# Variants of an antibody Fv against a bacterial anti-sigma factor antagonist

The target was a bacterial anti-sigma factor antagonist: MAVVGRLDAAQAPAAQTFLDRLSGPVVLDCTRLDYISSAGLGVLLKTQKRLMANAGRLRLRGVSRHVRDILVYSGFDQIIEIEAAP

The starting Fv (heavy chain H: and light chain L:, each numbered sequentially) was: VH: QVQLQQSGPRLVRPSQTLSLTCAISGDSIRSFLVFWSWIRQSPSRGLEWLGRTFAYHPGGDDYAVSVKSRITVNPDTSRNQFTLQLNSVTPEDTALYYCARILLVPQDEDEDFAYWGQGTLVTVSS VL: QSALTQPASVSGSPGQSITISCTGTSSNIGYHDEISWYQQHPDKAPKVLLYEVSQRASGVSSRFSGSKSGNTASLTISGLQAEDQADYHCSSGGIGEEIVFGGGTKLTVL

Predicted complex (target, then binder):
């Protein structure tokens, strides 16, 4: 699953609706994700909670330096797996 | 229900340190994805964000550039409170000071995004 | 000078709609979605109305709505009521960045 551009307040409802259909382990391709807002972090957190309740989990792949800095600053890297840079 | 109760002096002399305390009830200062902030208000500058801390996540502190050299926001987890220290004050630091609890990520529709303390008017005067 | 520009005052009559603008730059309003609006009555602490551009805080009437376009965020109050007379402040600030406020707008209900 790929996320492109901005995961922000405008995109969060559509992103949440899409992710709510997925089960089991989910990998998000963040290679083209340029920005994430508080609403976007909310989508990730809600999705992670739901997946873990059903023996799955969320993992982020291809996270840019900027988005990684946001995740680390907020402590989200402690609760959602972020694949190491190649 | 979350409540923030402020305390501290109302008059501080120039060059001294302004110290204010914000006591938290109905929540823990260690709450995940919550930042604890100080904001001040004056007629000439309006609302100014001064700084914040994530007590659950050391290293998440951040301060406004305009006061960065003079400010510290300190969590006190044992007393469930946080403080503002602003060094070397001048009359330009005279303002109504607020503490605030702001959710980084609102998850529940019933949870308020932000709570503010009652405000403390601090006058810096010789 | 405030980093975000709001009109100093706006006015409207009961039942009308009014819009308060908050103009910044491509590096704040034009970039971030962490945009909030606060209502402040005299001698009271500010109260959040909207966050993340358009999300209403708990208990806030649907008469309050928000949007942004380019470098300008907007608060719209429909069905104006006497109790809406207050100061309104916008703010912008991404995660890990400074929060900046507008200069505030005094709304008068005539």

All structures and binding outcomes described here came from computation rather than experiment.

## Step 1: L:G96L

Replacing L:Gly96 in CDR-L3 with leucine strengthened the modelled interaction. Glycine had only grazed the target's Tyr73, whereas leucine lay against the helical residues Asp69, Ile70 and Tyr73, probably burying more nonpolar surface. This variant became the current lead.

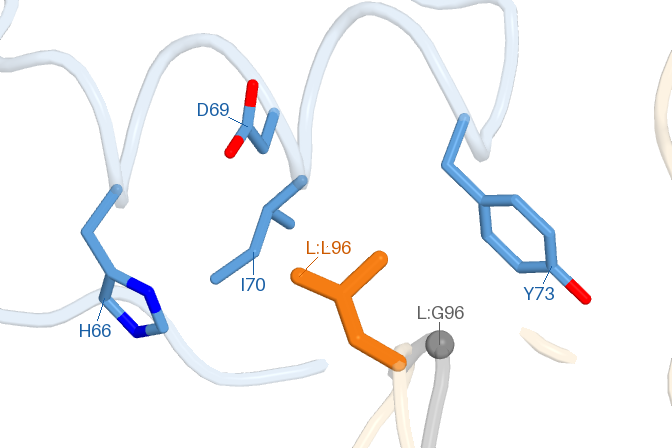
L:G96L beside target Asp69, Ile70 and Tyr73, with the old residue gray, the new one orange and the target blue. Dashes in these pictures mark polar contacts in a single prediction; the text follows the consensus of the predictions, so the two can differ.

## Step 2: L:D33W

Predicted affinity fell with L:D33W in CDR-L1, and the change was dropped. Although close to the like-charged target Asp8, aspartate had hydrogen-bonded to the Ala9 backbone and, through its own backbone, to Tyr35. Tryptophan bonded to Asp8 and covered that loop but lost the earlier bonds, apparently a poor exchange.

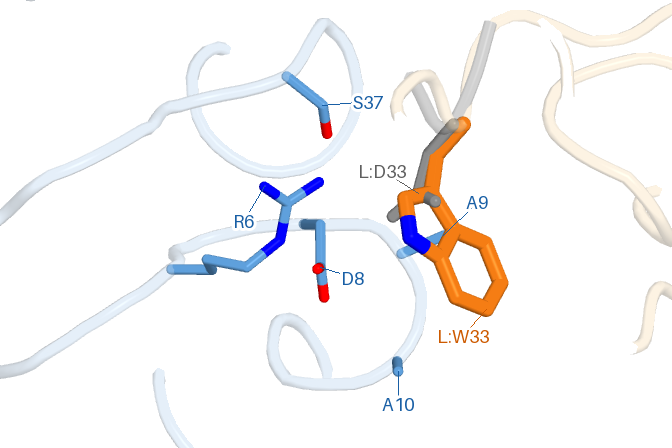
L:D33W beside target Asp8, Ala9 and Ala10.

## Step 3: H:H57V and H:Q107L

Together, H:H57V in CDR-H2 and H:Q107L in CDR-H3 had a negative predicted effect, and neither was kept. Histidine had rested on target Tyr73 and Gly75 and hydrogen-bonded to their backbones, while valine hardly reached the surface. H:Leu107 preserved glutamine's contact with target Leu45. The contacts implicated the loss of histidine, although the pairing left this uncertain.

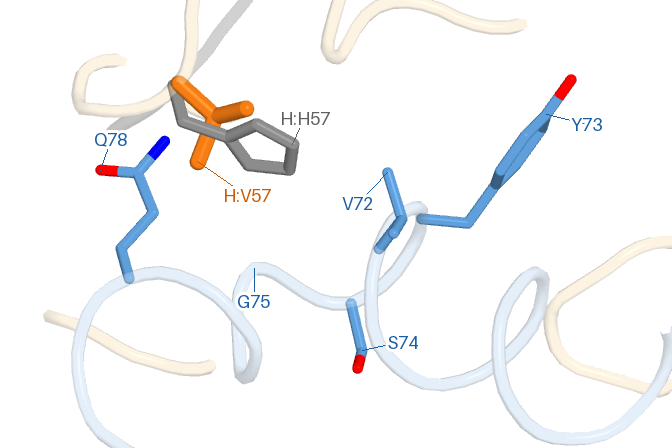
H:H57V near target Tyr73, Gly75 and Gln78.

## Step 4: H:H57E

Computed binding went down with H:H57E. Glutamate lost histidine's bonds and packing and brought a negative charge near target Asp77, probably adding repulsion. The current lead retained histidine.

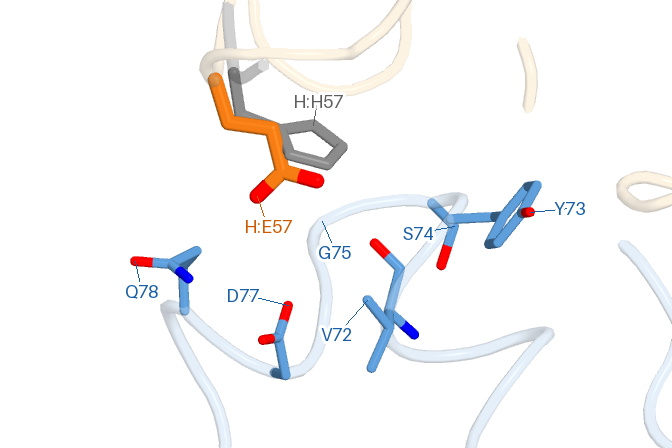
H:H57E near target Tyr73, Gly75 and Asp77.

## Step 5: H:L33N and L:I95L

The modelled interaction became much weaker with H:L33N in CDR-H1 and L:I95L in CDR-L3, so both were discarded. Polar asparagine gave up leucine's contact with target Phe76. L:Leu95 still met target Leu41 but, branching differently from isoleucine, missed Ile70 and Tyr73. Either loss of hydrophobic packing could have contributed.

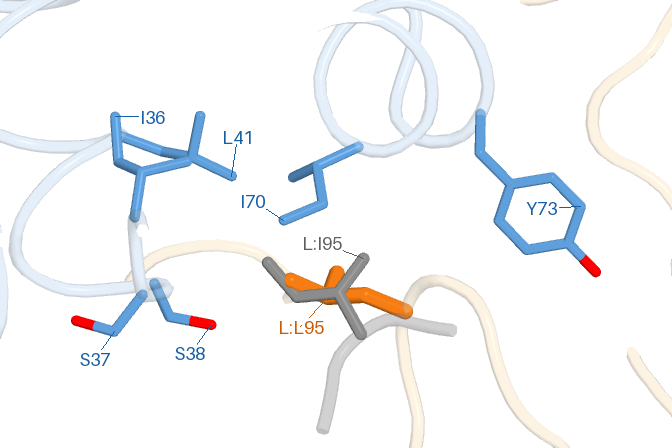
L:I95L among target Leu41, Ile70 and Tyr73.

## Step 6: L:E34T

L:E34T in CDR-L1 lowered predicted affinity and was not retained. Glutamate had hydrogen-bonded to target Tyr35 and to the side chain and backbone of Ser38, at the start of a helix. Threonine only brushed these residues and seemed too short to sustain the network.

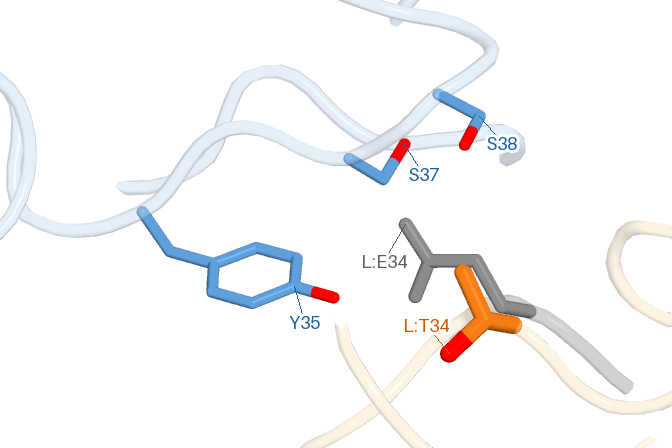
L:E34T facing target Tyr35, Ser37 and Ser38.

## Step 7: H:Y56L and L:Y31H

With H:Y56L in CDR-H2 and L:Y31H in CDR-L1, computed binding went down sharply. H:Leu56 traded tyrosine's contacts with target Ser74 for a bond from its own backbone to Gln78. L:His31 lost both the backbone bond to target Arg6 and the packing against Tyr35, and nearby L:Asp33 let go of Ala9. The cost could not be divided between the changes, and neither was kept.

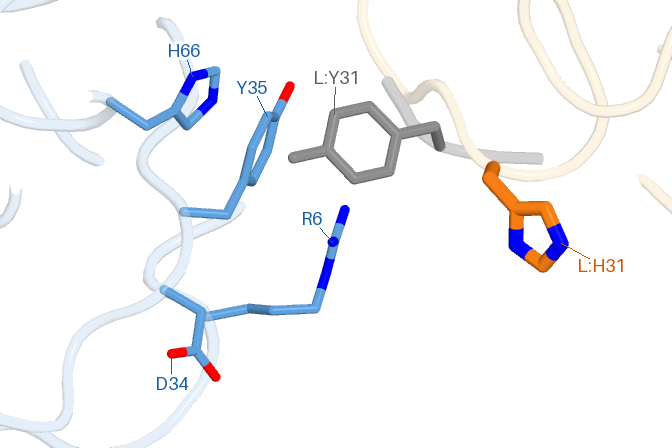
L:Y31H near target Arg6 and Tyr35.

## Step 8: L:Y31F

The predicted effect of L:Y31F was negative, so tyrosine stayed. Phenylalanine preserved the contacts with target Arg6 and Tyr35, which therefore did not explain the result. Removing the hydroxyl may have shifted the binder's loop, since L:Asp33 lost its bond to the target's Ala9 backbone.

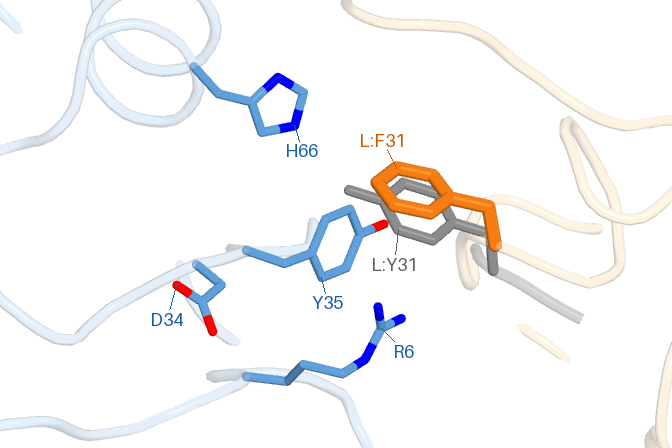
L:Y31F near target Arg6 and Tyr35.

## Step 9: H:H57M

H:H57M weakened the modelled interaction and was set aside. Methionine reached target Ile79 but abandoned Tyr73 and Gly75. Like valine and glutamate, it failed to reproduce histidine's hydrogen bonds to the target backbone, suggesting that these mattered.

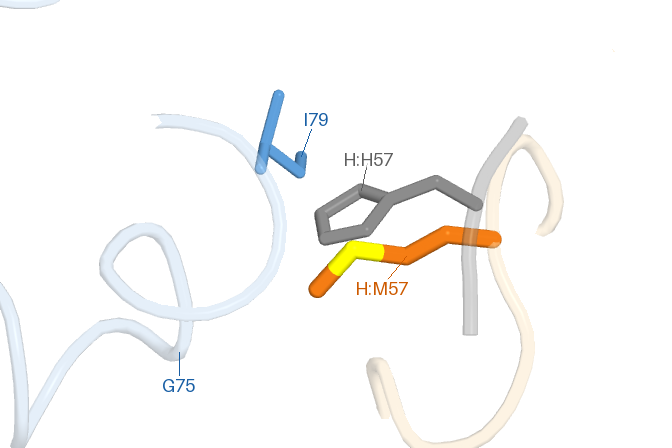
H:H57M near target Gly75 and Ile79, with the old binder overlaid on the new pose.

## Step 10: H:F54Y

Predicted affinity rose with H:F54Y in CDR-H2, which joined the current lead. Phenylalanine had leaned on target Tyr73, whereas tyrosine settled against Ser74 and hydrogen-bonded to its backbone. The added hydroxyl plausibly supplied a polar anchor while preserving the ring. H:His57 also gained a bond to the target's Val72 backbone.

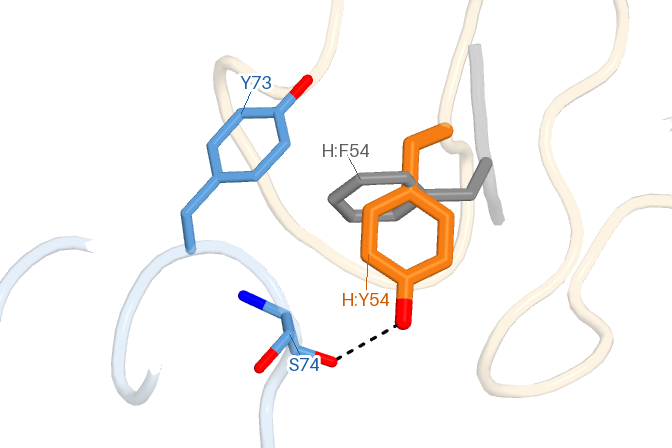
H:F54Y beside target Tyr73 and Ser74.

## Step 11: H:F32L and H:V105L

Combining H:F32L in CDR-H1 with H:V105L in CDR-H3 had a strongly negative predicted effect, and both were dropped. H:Phe32 had spanned target Gly75, Phe76 and Ile79, but leucine reached only Ile79. H:Leu105 kept target Leu41 while exchanging Ser38 for Gly42. Elsewhere, H:Arg52 and H:Gly60 lost their bonds to target Tyr73. Removing the ring may have loosened this patch, but neither change was tested alone.

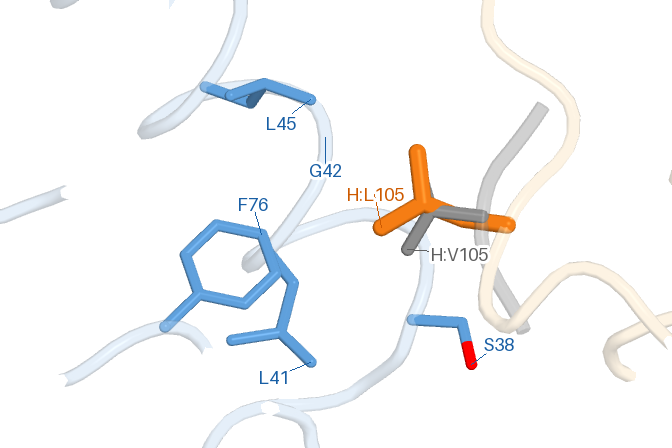
H:V105L near target Ser38, Leu41 and Gly42.

## Step 12: H:Q107E

Computed binding was essentially unchanged by H:Q107E, and the current lead kept glutamine. Glutamate maintained the contact with target Leu45 and added a salt bridge to Lys49. The cost of stripping water from the charges may have offset their attraction.

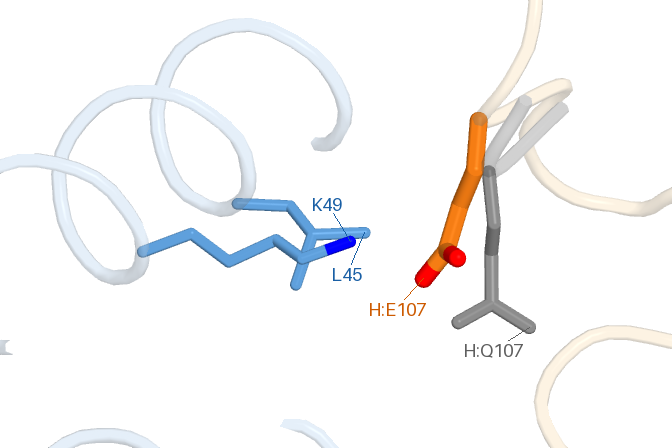
H:Q107E beside target Leu45 and Lys49.

## Step 13: H:F32W

The modelled interaction grew stronger with H:F32W, which was carried forward. Tryptophan retained target Gly75, Phe76 and Ile79, extended to Leu45 and hydrogen-bonded to the Ser74 backbone. Its larger ring and NH donor appeared to suit a hydrophobic patch edged by accessible backbone.

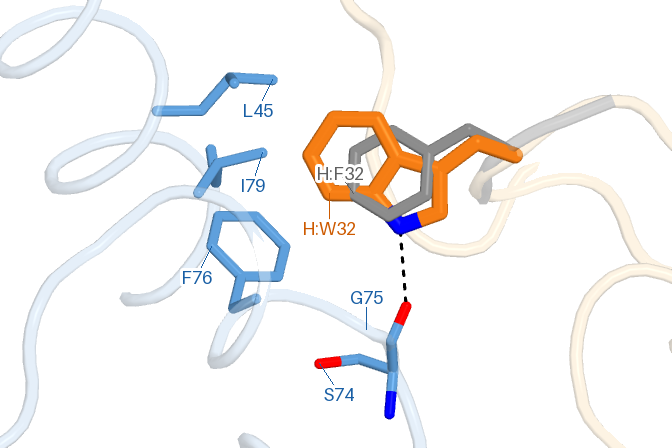
H:F32W among target Leu45, Ser74, Phe76 and Ile79.

## Step 14: L:E97T

Predicted affinity held about level with L:E97T in CDR-L3. Neither residue made a lasting contact with the target, which probably explained the indifference. Glutamate remained.

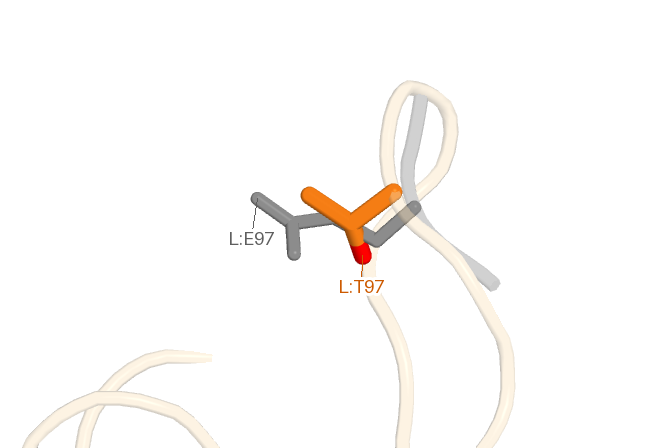
L:E97T, with no target residue close enough to draw.

## Step 15: H:W32F and H:L33S

H:W32F with H:L33S sent computed binding down steeply, leaving the current lead in place. Phenylalanine lost the bond to the target's Ser74 backbone, and serine lost leucine's packing against Phe76. Reversing step 13 presumably explained part of the decline. Its size, together with step 5, suggested an additional cost from replacing H:Leu33 with a polar residue.

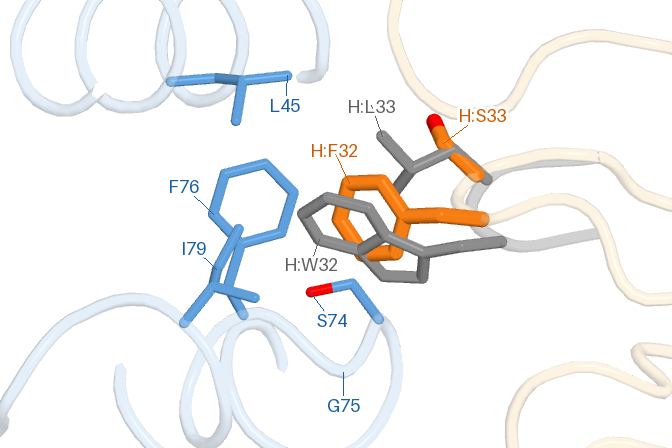
H:W32F and H:L33S near target Ser74, Phe76 and Ile79.

## Step 16: H:V105I and L:E52T

Predicted affinity rose when H:V105I was paired with L:E52T in CDR-L2, and both were adopted. Isoleucine kept valine's contact with target Ser38 but not Leu41. Threonine only skimmed the target, giving up glutamate's bonds to Ser37 and the Ala39 backbone. Elsewhere, H:His57 gained a bond to the target's Tyr73 backbone, and L:His32 gained packing against Tyr35. These mixed shifts did not clearly explain the result, and neither change could be credited alone.

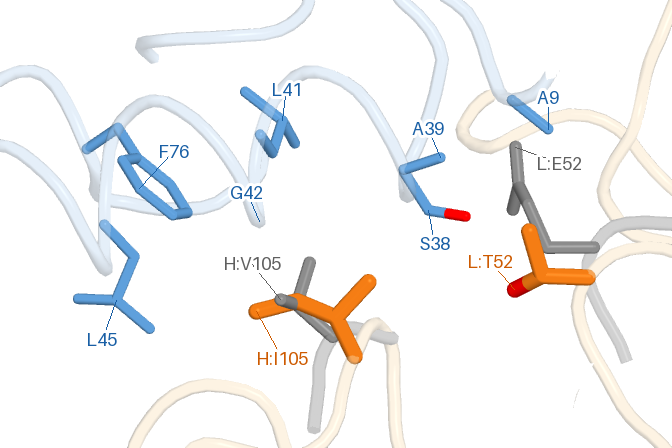
H:V105I and L:E52T around target Ser38, Ala39 and Leu41.

## The resulting design

The best design combined L:G96L, H:F54Y, H:F32W, H:V105I and L:E52T, and its modelled interaction was far stronger than that of the starting Fv.

Its sequence was: VH: QVQLQQSGPRLVRPSQTLSLTCAISGDSIRSWLVFWSWIRQSPSRGLEWLGRTYAYHPGGDDYAVSVKSRITVNPDTSRNQFTLQLNSVTPEDTALYYCARILLIPQDEDEDFAYWGQGTLVTVSS VL: QSALTQPASVSGSPGQSITISCTGTSSNIGYHDEISWYQQHPDKAPKVLLYTVSQRASGVSSRFSGSKSGNTASLTISGLQAEDQADYHCSSGGILEEIVFGGGTKLTVL

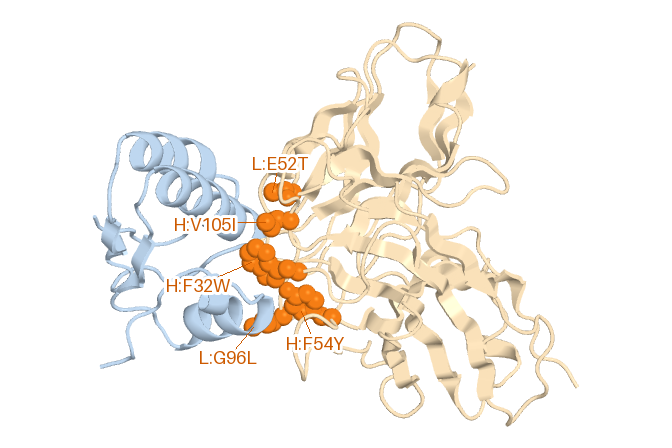
The whole complex, with the target pale blue, the binder pale orange and side chains that differ from the start as orange spheres.

## What the predictions favored

Around the target's Ile70 to Ile79 stretch, the predictions favored hydrophobic packing combined with hydrogen bonds to the target backbone. Rings bearing a donor served at H:Trp32, H:Tyr54 and H:His57, and an aliphatic side chain at L:Leu96. Paired changes gave less direct support for nonpolar H:Leu33 and L:Ile95, for H:Tyr56, and for β-branched H:Ile105 alongside L:Thr52.

Near the target's Arg6 to Ala9 loop and Tyr35 to Ser38, they favored the tyrosine at L:Tyr31, a compact hydrogen-bond acceptor at L:Asp33 and a longer one at L:Glu34.

They argued against a bulky replacement for L:Asp33, shortening L:Glu34, and aliphatic or acidic replacements for H:His57, and probably also against shrinking H:Trp32 to leucine or making H:Leu33 polar. Neither a salt bridge to target Lys49 nor a change outside the contact surface offered a clear predicted gain.